# A nanobody interface with a DUF3850 domain

The target is a DUF3850 domain-containing protein from Hyphomicrobiales, and the sequence shown may be only one domain of it. The binding site is formed mainly by strands and loops, with both charged and aromatic side chains.

Target sequence: MERLTSANSQKSSAHSRGEEPRQPLVHRVKSWPHLFEATLSGAKTHDMRRATDRDYQVGDILCLEEFEPGSGAYTGRELKLRITYVTSAEFPCALSGEGLSEGYCILSIKPVASDN

Starting nanobody: QVQLQESGGGLVQAGGSLRLSCAASGQTRSIDIMGWFRQAPGKEREFVALIDFDIGLTYYADSVQGRFTISRDNAETTVYLQMNSLKPEDTAVYYCAANDRNYRTPFSQADYWGQGTQVTVSS

Predicted starting complex, target first:
Amino acid sequence: MERLTSANSQKSSAHSRGEEPRQPLVHRVKSWPHLFEATLSGAKTHDMRRATDRDYQVGDILCLEEFEPGSGAYTGRELKLRITYVTSAEFPCALSGEGLSEGYCILSIKPVASDN
Amino acid sequence: QVQLQESGGGLVQAGGSLRLSCAASGQTRSIDIMGWFRQAPGKEREFVALIDFDIGLTYYADSVQGRFTISRDNAETTVYLQMNSLKPEDTAVYYCAANDRNYRTPFSQADYWGQGTQVTVSS
């Protein structure tokens, strides 16, 4: 269905497909040590967050800041991940209406290519 | 400007239960942690429990694990501390505390504090 169809100089403009691009944001959030390690190792490739006060979009950076709840303090470690997909009320999966409360989202994430 | 108001303290017999509430008002949108500390006469203030609003996970001091439960009401930025199986050594003034994610303060020194509510557990 693609798109060879609307080739012209307007196609080079950022919003010719009814999409308004924005600069990617960096979202800084706490991550408790065992969840931080699971993400760092690659075993955990998603992150579930409340989305009522943040606008998570594909392409944004999720910056996990390790927080030790026993001491109540940040450890100083952080991990930057690119959001590759968002599951939410707007983009549901088959059962998200039953299993995911309104106002929550699941972020699919992968390491950014550059070093930290 | 965040104000914290505790309620629910009182006198209860050992083995009983109480539920404390802490309502946050003001500029609460960036509050990311709320919780409870307590101070018994002649002792230092000690941590009791916290809830992390971003993750929804909770953490408890060893002395209350299994007996106390912290929870929240999203609509009002209110947290609760359900205290079961109370013992005389739980007698203390209980303080609500909250952090703003922008300040990155260690929770032991929290950004905002309530005035405290007395809990007395008689034997």

Residues are numbered sequentially along each chain, not by an antibody scheme. Every effect described here is computed from a predicted structure, and nothing is measured. Each variant is compared with the parent sequence, meaning the best design up to that point.

## CDR1 and the neighbouring loops

The first variant, D32->T, alters a CDR1 aspartate that forms a salt bridge with target K30. The predicted effect is negative. Threonine still hydrogen-bonds to the lysine, but a neutral hydroxyl is probably a weaker partner than a carboxylate.

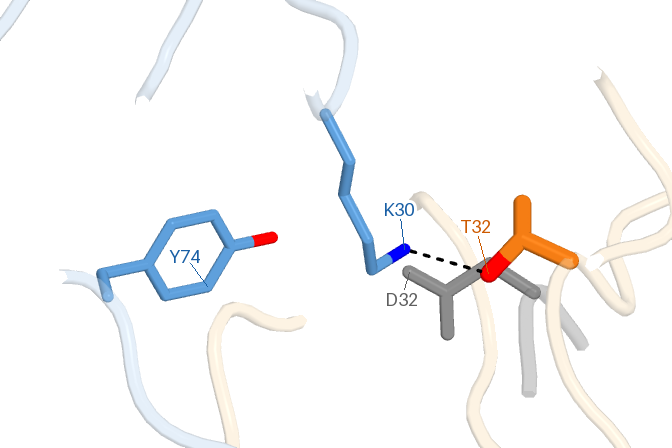
D32->T beside target K30 and Y74, with the old side chain gray, the new one orange and target residues blue. These views use one predicted model apiece and draw its polar contacts as dashes; the text goes by what most predictions agree on, which may be fewer bonds.

In F53->L + R101->P, the CDR2 phenylalanine only grazes target R50, while the CDR3 arginine pairs with target D53 close to the like-charged target R54. The prediction is essentially unchanged, and the parent stays. L53 remains peripheral and P101 merely brushes target Y74. Losing an attraction and a repulsion together may roughly cancel.

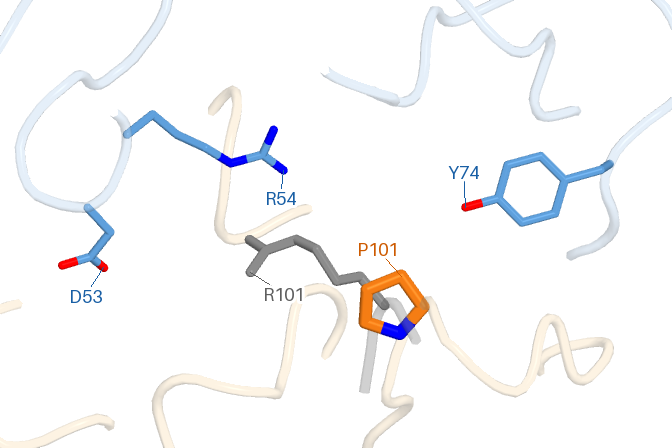
R101->P with target D53, R54 and Y74.

I33->L + S108->Y changes a CDR1 residue lying against target K30 and F67, and a CDR3 serine with no stable contact. This variant outperforms in silico and becomes the parent sequence. L33 keeps the same partners, whereas Y108 hydrogen-bonds to the backbone of target G70 and rests on S71 and G72. Binder D54 also trades its salt bridge with target K30 for a backbone hydrogen bond with R50. The tyrosine's added contacts are a plausible cause, although neither change is tested alone.

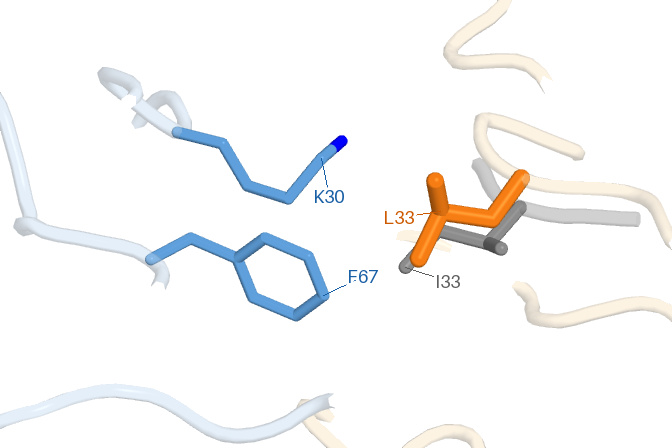
I33->L with target K30 and F67.

## The surface around target W32 and K30

Y59->L replaces a CDR2 tyrosine that spans target W32, P69 and G70. The modelled interface deteriorates. Leucine reaches only P69, and CDR2 loses contacts with target R49 and R50. A broad ring seems better able to cover the tryptophan and the adjacent loop at once.

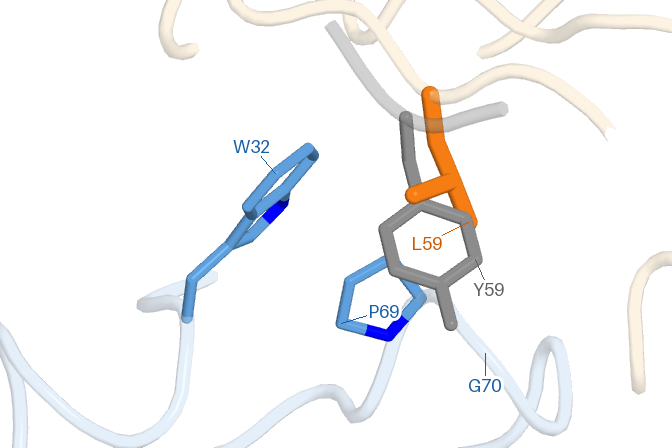
Y59->L with target W32, P69 and G70.

D52->W affects a CDR2 aspartate that forms a salt bridge with target K30 and both hydrogen-bonds to and lies against W32. The variant comes out far behind in the prediction. The new ring touches target K30, S31, W32, F67 and P69, but the polar bonds disappear, and binder L50, I55 and Y59 all lose their packing on W32. Its bulk apparently disrupts the cluster around that residue.

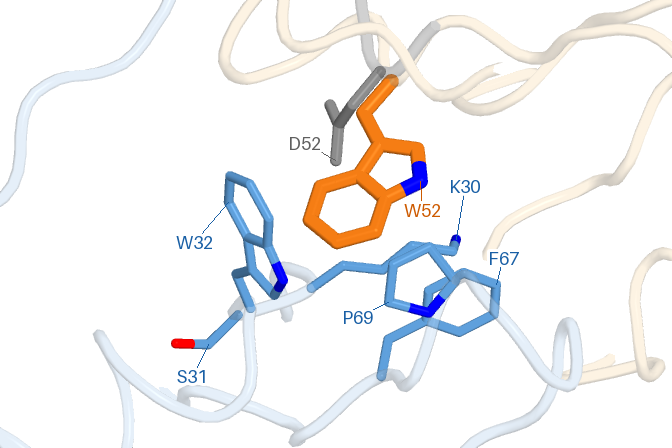
D52->W with target K30, S31, W32, F67 and P69.

D32->S returns to the binder aspartate paired with target K30, and gives a poorer predicted binder. Serine hydrogen-bonds to the lysine, while binder D52 and D54 gain contacts with K30 and CDR2 loses those with target R49 and R50. As with threonine, hydrogen bonding seems not to make up for the charge.

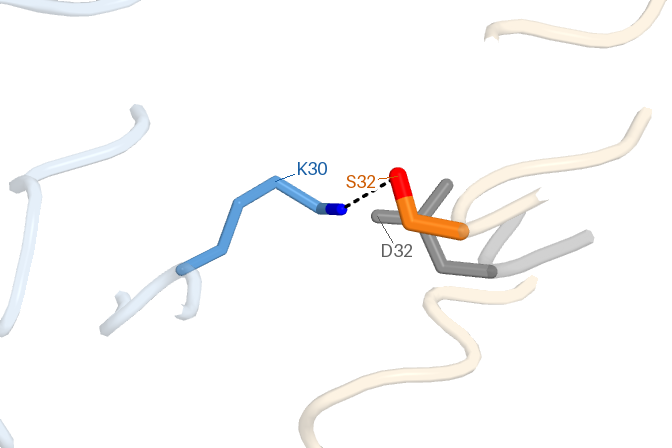
D32->S with target K30.

R29->Y + I55->A replaces a CDR1 arginine bonded to the backbone of target T52 and a CDR2 isoleucine touching target W32 and R49. The predicted effect is neutral, so neither change is kept. Y29 finds no lasting partner, A55 retains only W32, and binder D54 moves from target R50 to V29 and K30. These new contacts may offset the losses.

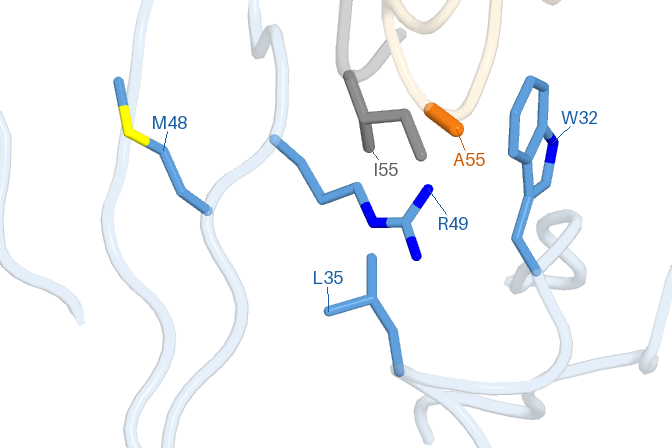
I55->A with target W32, L35, M48 and R49.

I55->T gives that same isoleucine, between target W32 and R49, a smaller, polar replacement. The modelled interface improves, and the change is carried forward. T55 touches only R49. Binder D54 gains a salt bridge with that arginine, despite nearing the like-charged target D53, and binder D52 loses its bridge to K30. Threonine may suit this charged edge better, letting CDR2 settle differently.

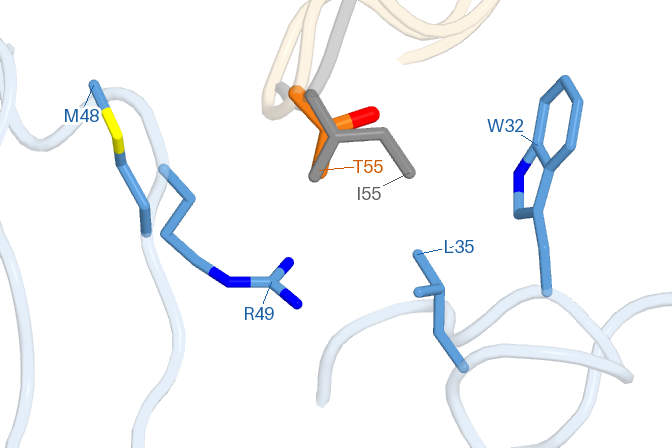
I55->T with target W32, L35, M48 and R49.

## CDR2 and its CDR3 neighbours

T58->V + Y59->I combines a residue at the fringe of target W32 with the tyrosine covering W32, P69 and G70. The predicted effect is strongly negative. V58 stays marginal, I59 contacts only P69, and binder D54 loses its bridge to target R49. The resemblance to Y59->L implicates the missing ring, though V58 may contribute.

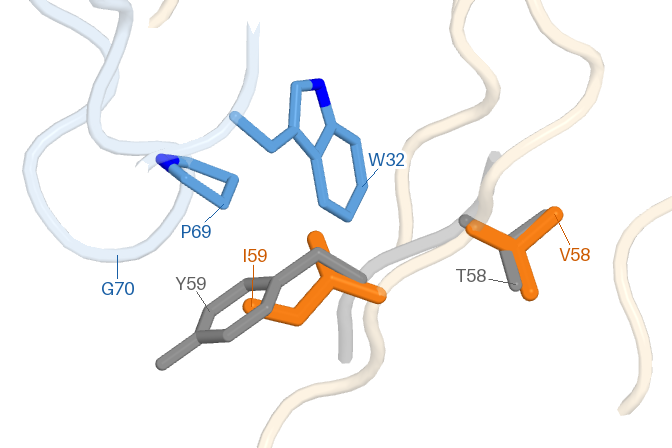
Y59->I + T58->V with target W32, P69 and G70.

L50->D + Y59->F alters two binder residues that both rest on target W32, with the tyrosine also reaching P69 and G70. The variant underperforms severely in silico. Its placement on the target is too uncertain for contacts to be read. Burying a charge beside the tryptophan is probably costly, but the loss of the tyrosine hydroxyl cannot be judged separately.

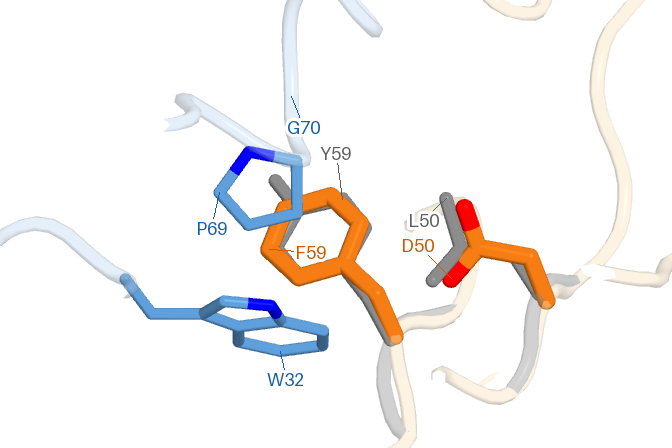
Y59->F + L50->D, superposed on the parent's pose, with target W32, P69 and G70.

Y59->L + P106->S again replaces the tyrosine over target W32, P69 and G70, along with a CDR3 proline in slight contact with target G72 and A73. It comes out behind in the prediction. L59 once more holds only P69, S106 remains peripheral, and binder D54 and T55 release target R49. The earlier result for leucine alone suggests that it could account for the decline.

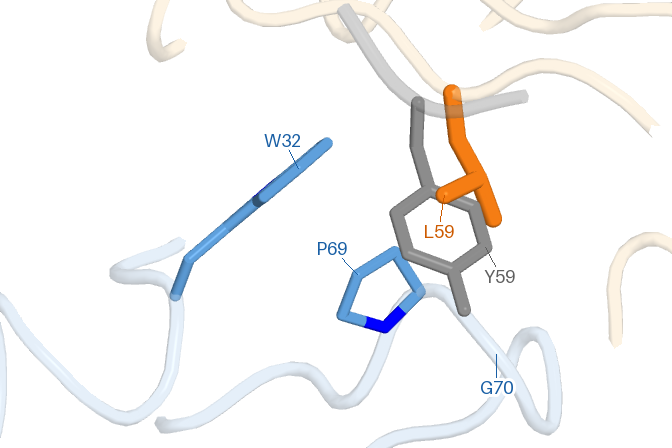
Y59->L with target W32, P69 and G70.

In L57->I + P106->L, a CDR2 leucine lying on target W32 changes together with the proline beside target G72 and A73. The modelled interface deteriorates sharply. I57 still touches W32 and L106 settles on A73, but binder F107 loses its packing on target G72. Either altered branching at 57 or a CDR3 reshaped without its proline could be responsible.

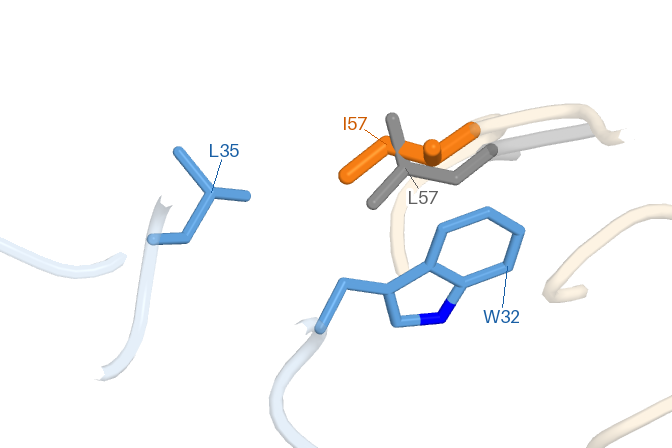
L57->I with target W32 and L35.

## The charged patch and the glycine-containing loop

R101->I + F107->E replaces the arginine that pairs with target D53 and lies against R54, and a phenylalanine that packs and forms a backbone hydrogen bond at target G72. The result is a poorer predicted binder. I101 only skims R54 and E107 has no stable partner. Binder R104 also loses contact with target Y74, and Y108 its hydrogen bond to target G70, suggesting a general loosening of CDR3.

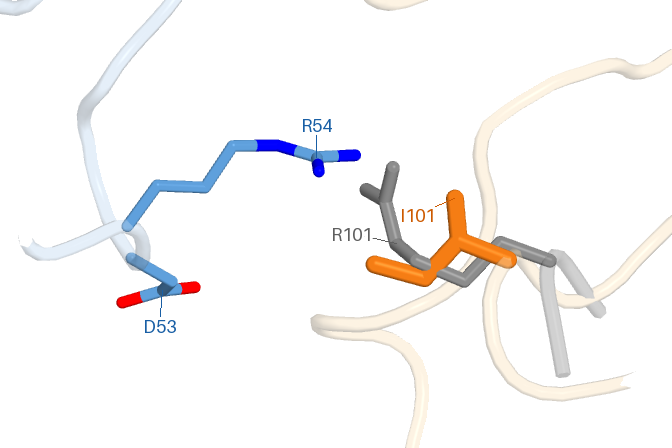
R101->I with target D53 and R54.

R29->H + L57->I changes an arginine now only brushing target D53 and the leucine on target W32. This variant falls far behind in the prediction. H29 makes no steady contact. I57 stays on W32, but binder D52 loses its hydrogen bond to that residue. Both variants containing I57 fare very poorly, hinting that branching next to the backbone fits badly here, although the change is never isolated.

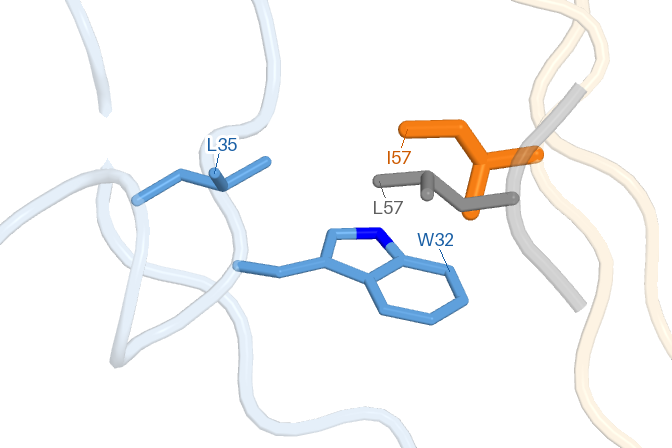
L57->I with target W32 and L35.

R101->E reverses the binder charge facing target D53 and R54. The predicted effect is negative. Glutamate pairs with R54 but sits close to the acidic D53, while CDR2 gives up target R49 for K30. Since the proline-containing variant is tolerated, the cost may lie in the new repulsion or the CDR2 shift more than in losing arginine.

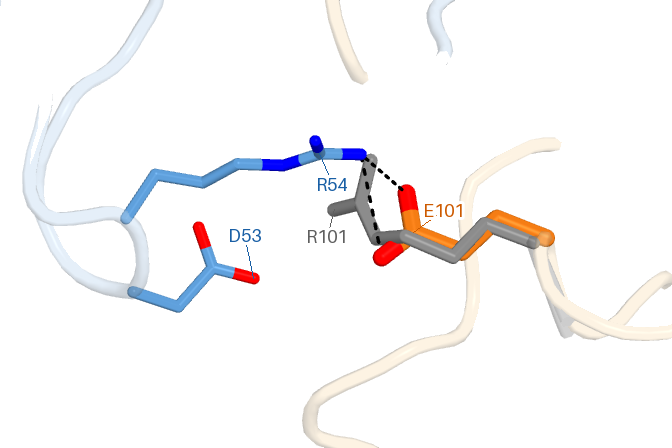
R101->E with target D53 and R54.

F53->L + F107->W replaces two binder phenylalanines, the first now hydrogen-bonded through its backbone to target R50 and the second bonded to and lying on target G72. The variant is a better predicted binder and becomes the parent sequence. L53 has only slight contact with R50, W107 preserves both G72 interactions, and binder D32 gains packing on target K30. The larger ring may cover the glycine more fully, but the contacts do not show which change helps.

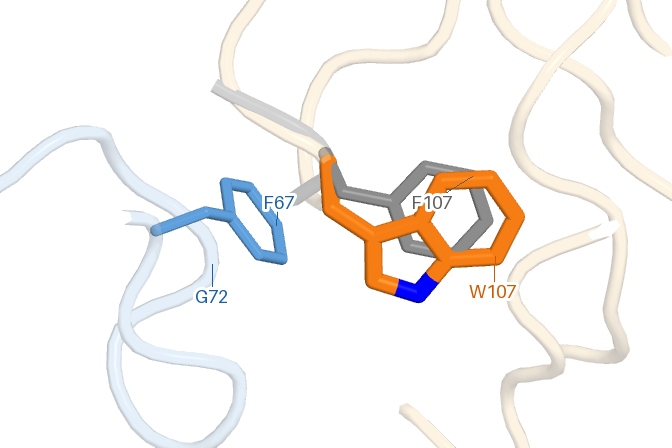
F107->W with target F67 and G72.

S30->G + D54->S alters a CDR1 serine at the edge of target D53 and the aspartate that forms a salt bridge with target R49 and a backbone hydrogen bond with R50. The modelled interface is about as good as before, and the parent is retained. G30 has no stable contact, S54 keeps the backbone bond, and binder R29 gains one to the backbone of target D53. The R49 salt bridge therefore appears dispensable in this setting.

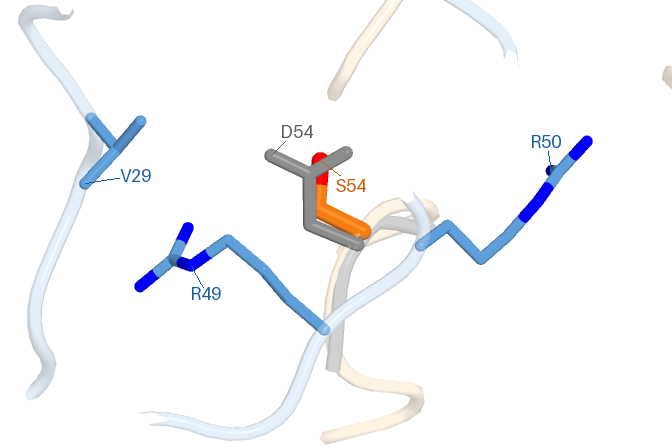
D54->S with target V29, R49 and R50.

## The interface as a whole

The best design carries I33->L + F53->L + I55->T + F107->W + S108->Y. It far outperforms the starting nanobody in silico, and its interface is predicted with confidence.

Final nanobody: QVQLQESGGGLVQAGGSLRLSCAASGQTRSIDLMGWFRQAPGKEREFVALIDLDTGLTYYADSVQGRFTISRDNAETTVYLQMNSLKPEDTAVYYCAANDRNYRTPWYQADYWGQGTQVTVSS

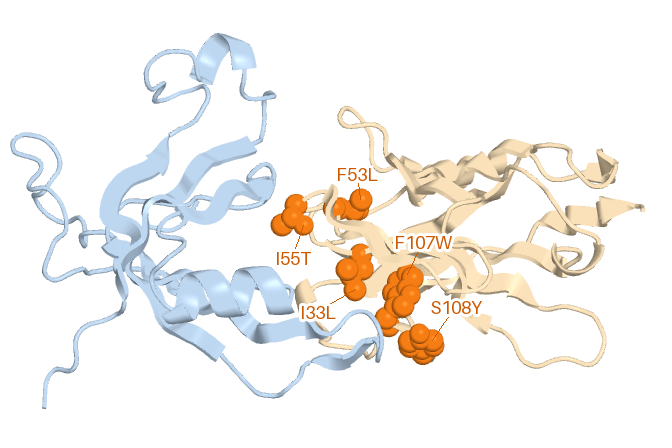
The final complex, with the target pale blue, the binder pale orange and side chains that differ from the start as orange spheres.

The predictions favor a close-fitting cluster around target W32, made of binder leucines at 50 and 57, a compact aspartate at 52 and tyrosine at 59. Target K30 is best met by an acidic residue at binder position 32, with leucine at 33 lying against K30 and F67. Beside target R49, threonine is preferred to isoleucine at 55, while 54 appears to accept aspartate or serine. The target's G70 to G72 loop suits aromatic residues at binder positions 107 and 108 that combine packing with hydrogen bonds to its backbone. Binder R101 and R104 pair with target D53 and E65, although the first seems replaceable and the second is never varied.

The predictions disfavor a small hydroxyl side chain at binder position 32, bulk at 52, an aliphatic residue at 59 and a negative charge at 101. Acidic residues at 50 or 107 and isoleucine at 57 also appear best avoided, though that evidence comes only from paired changes.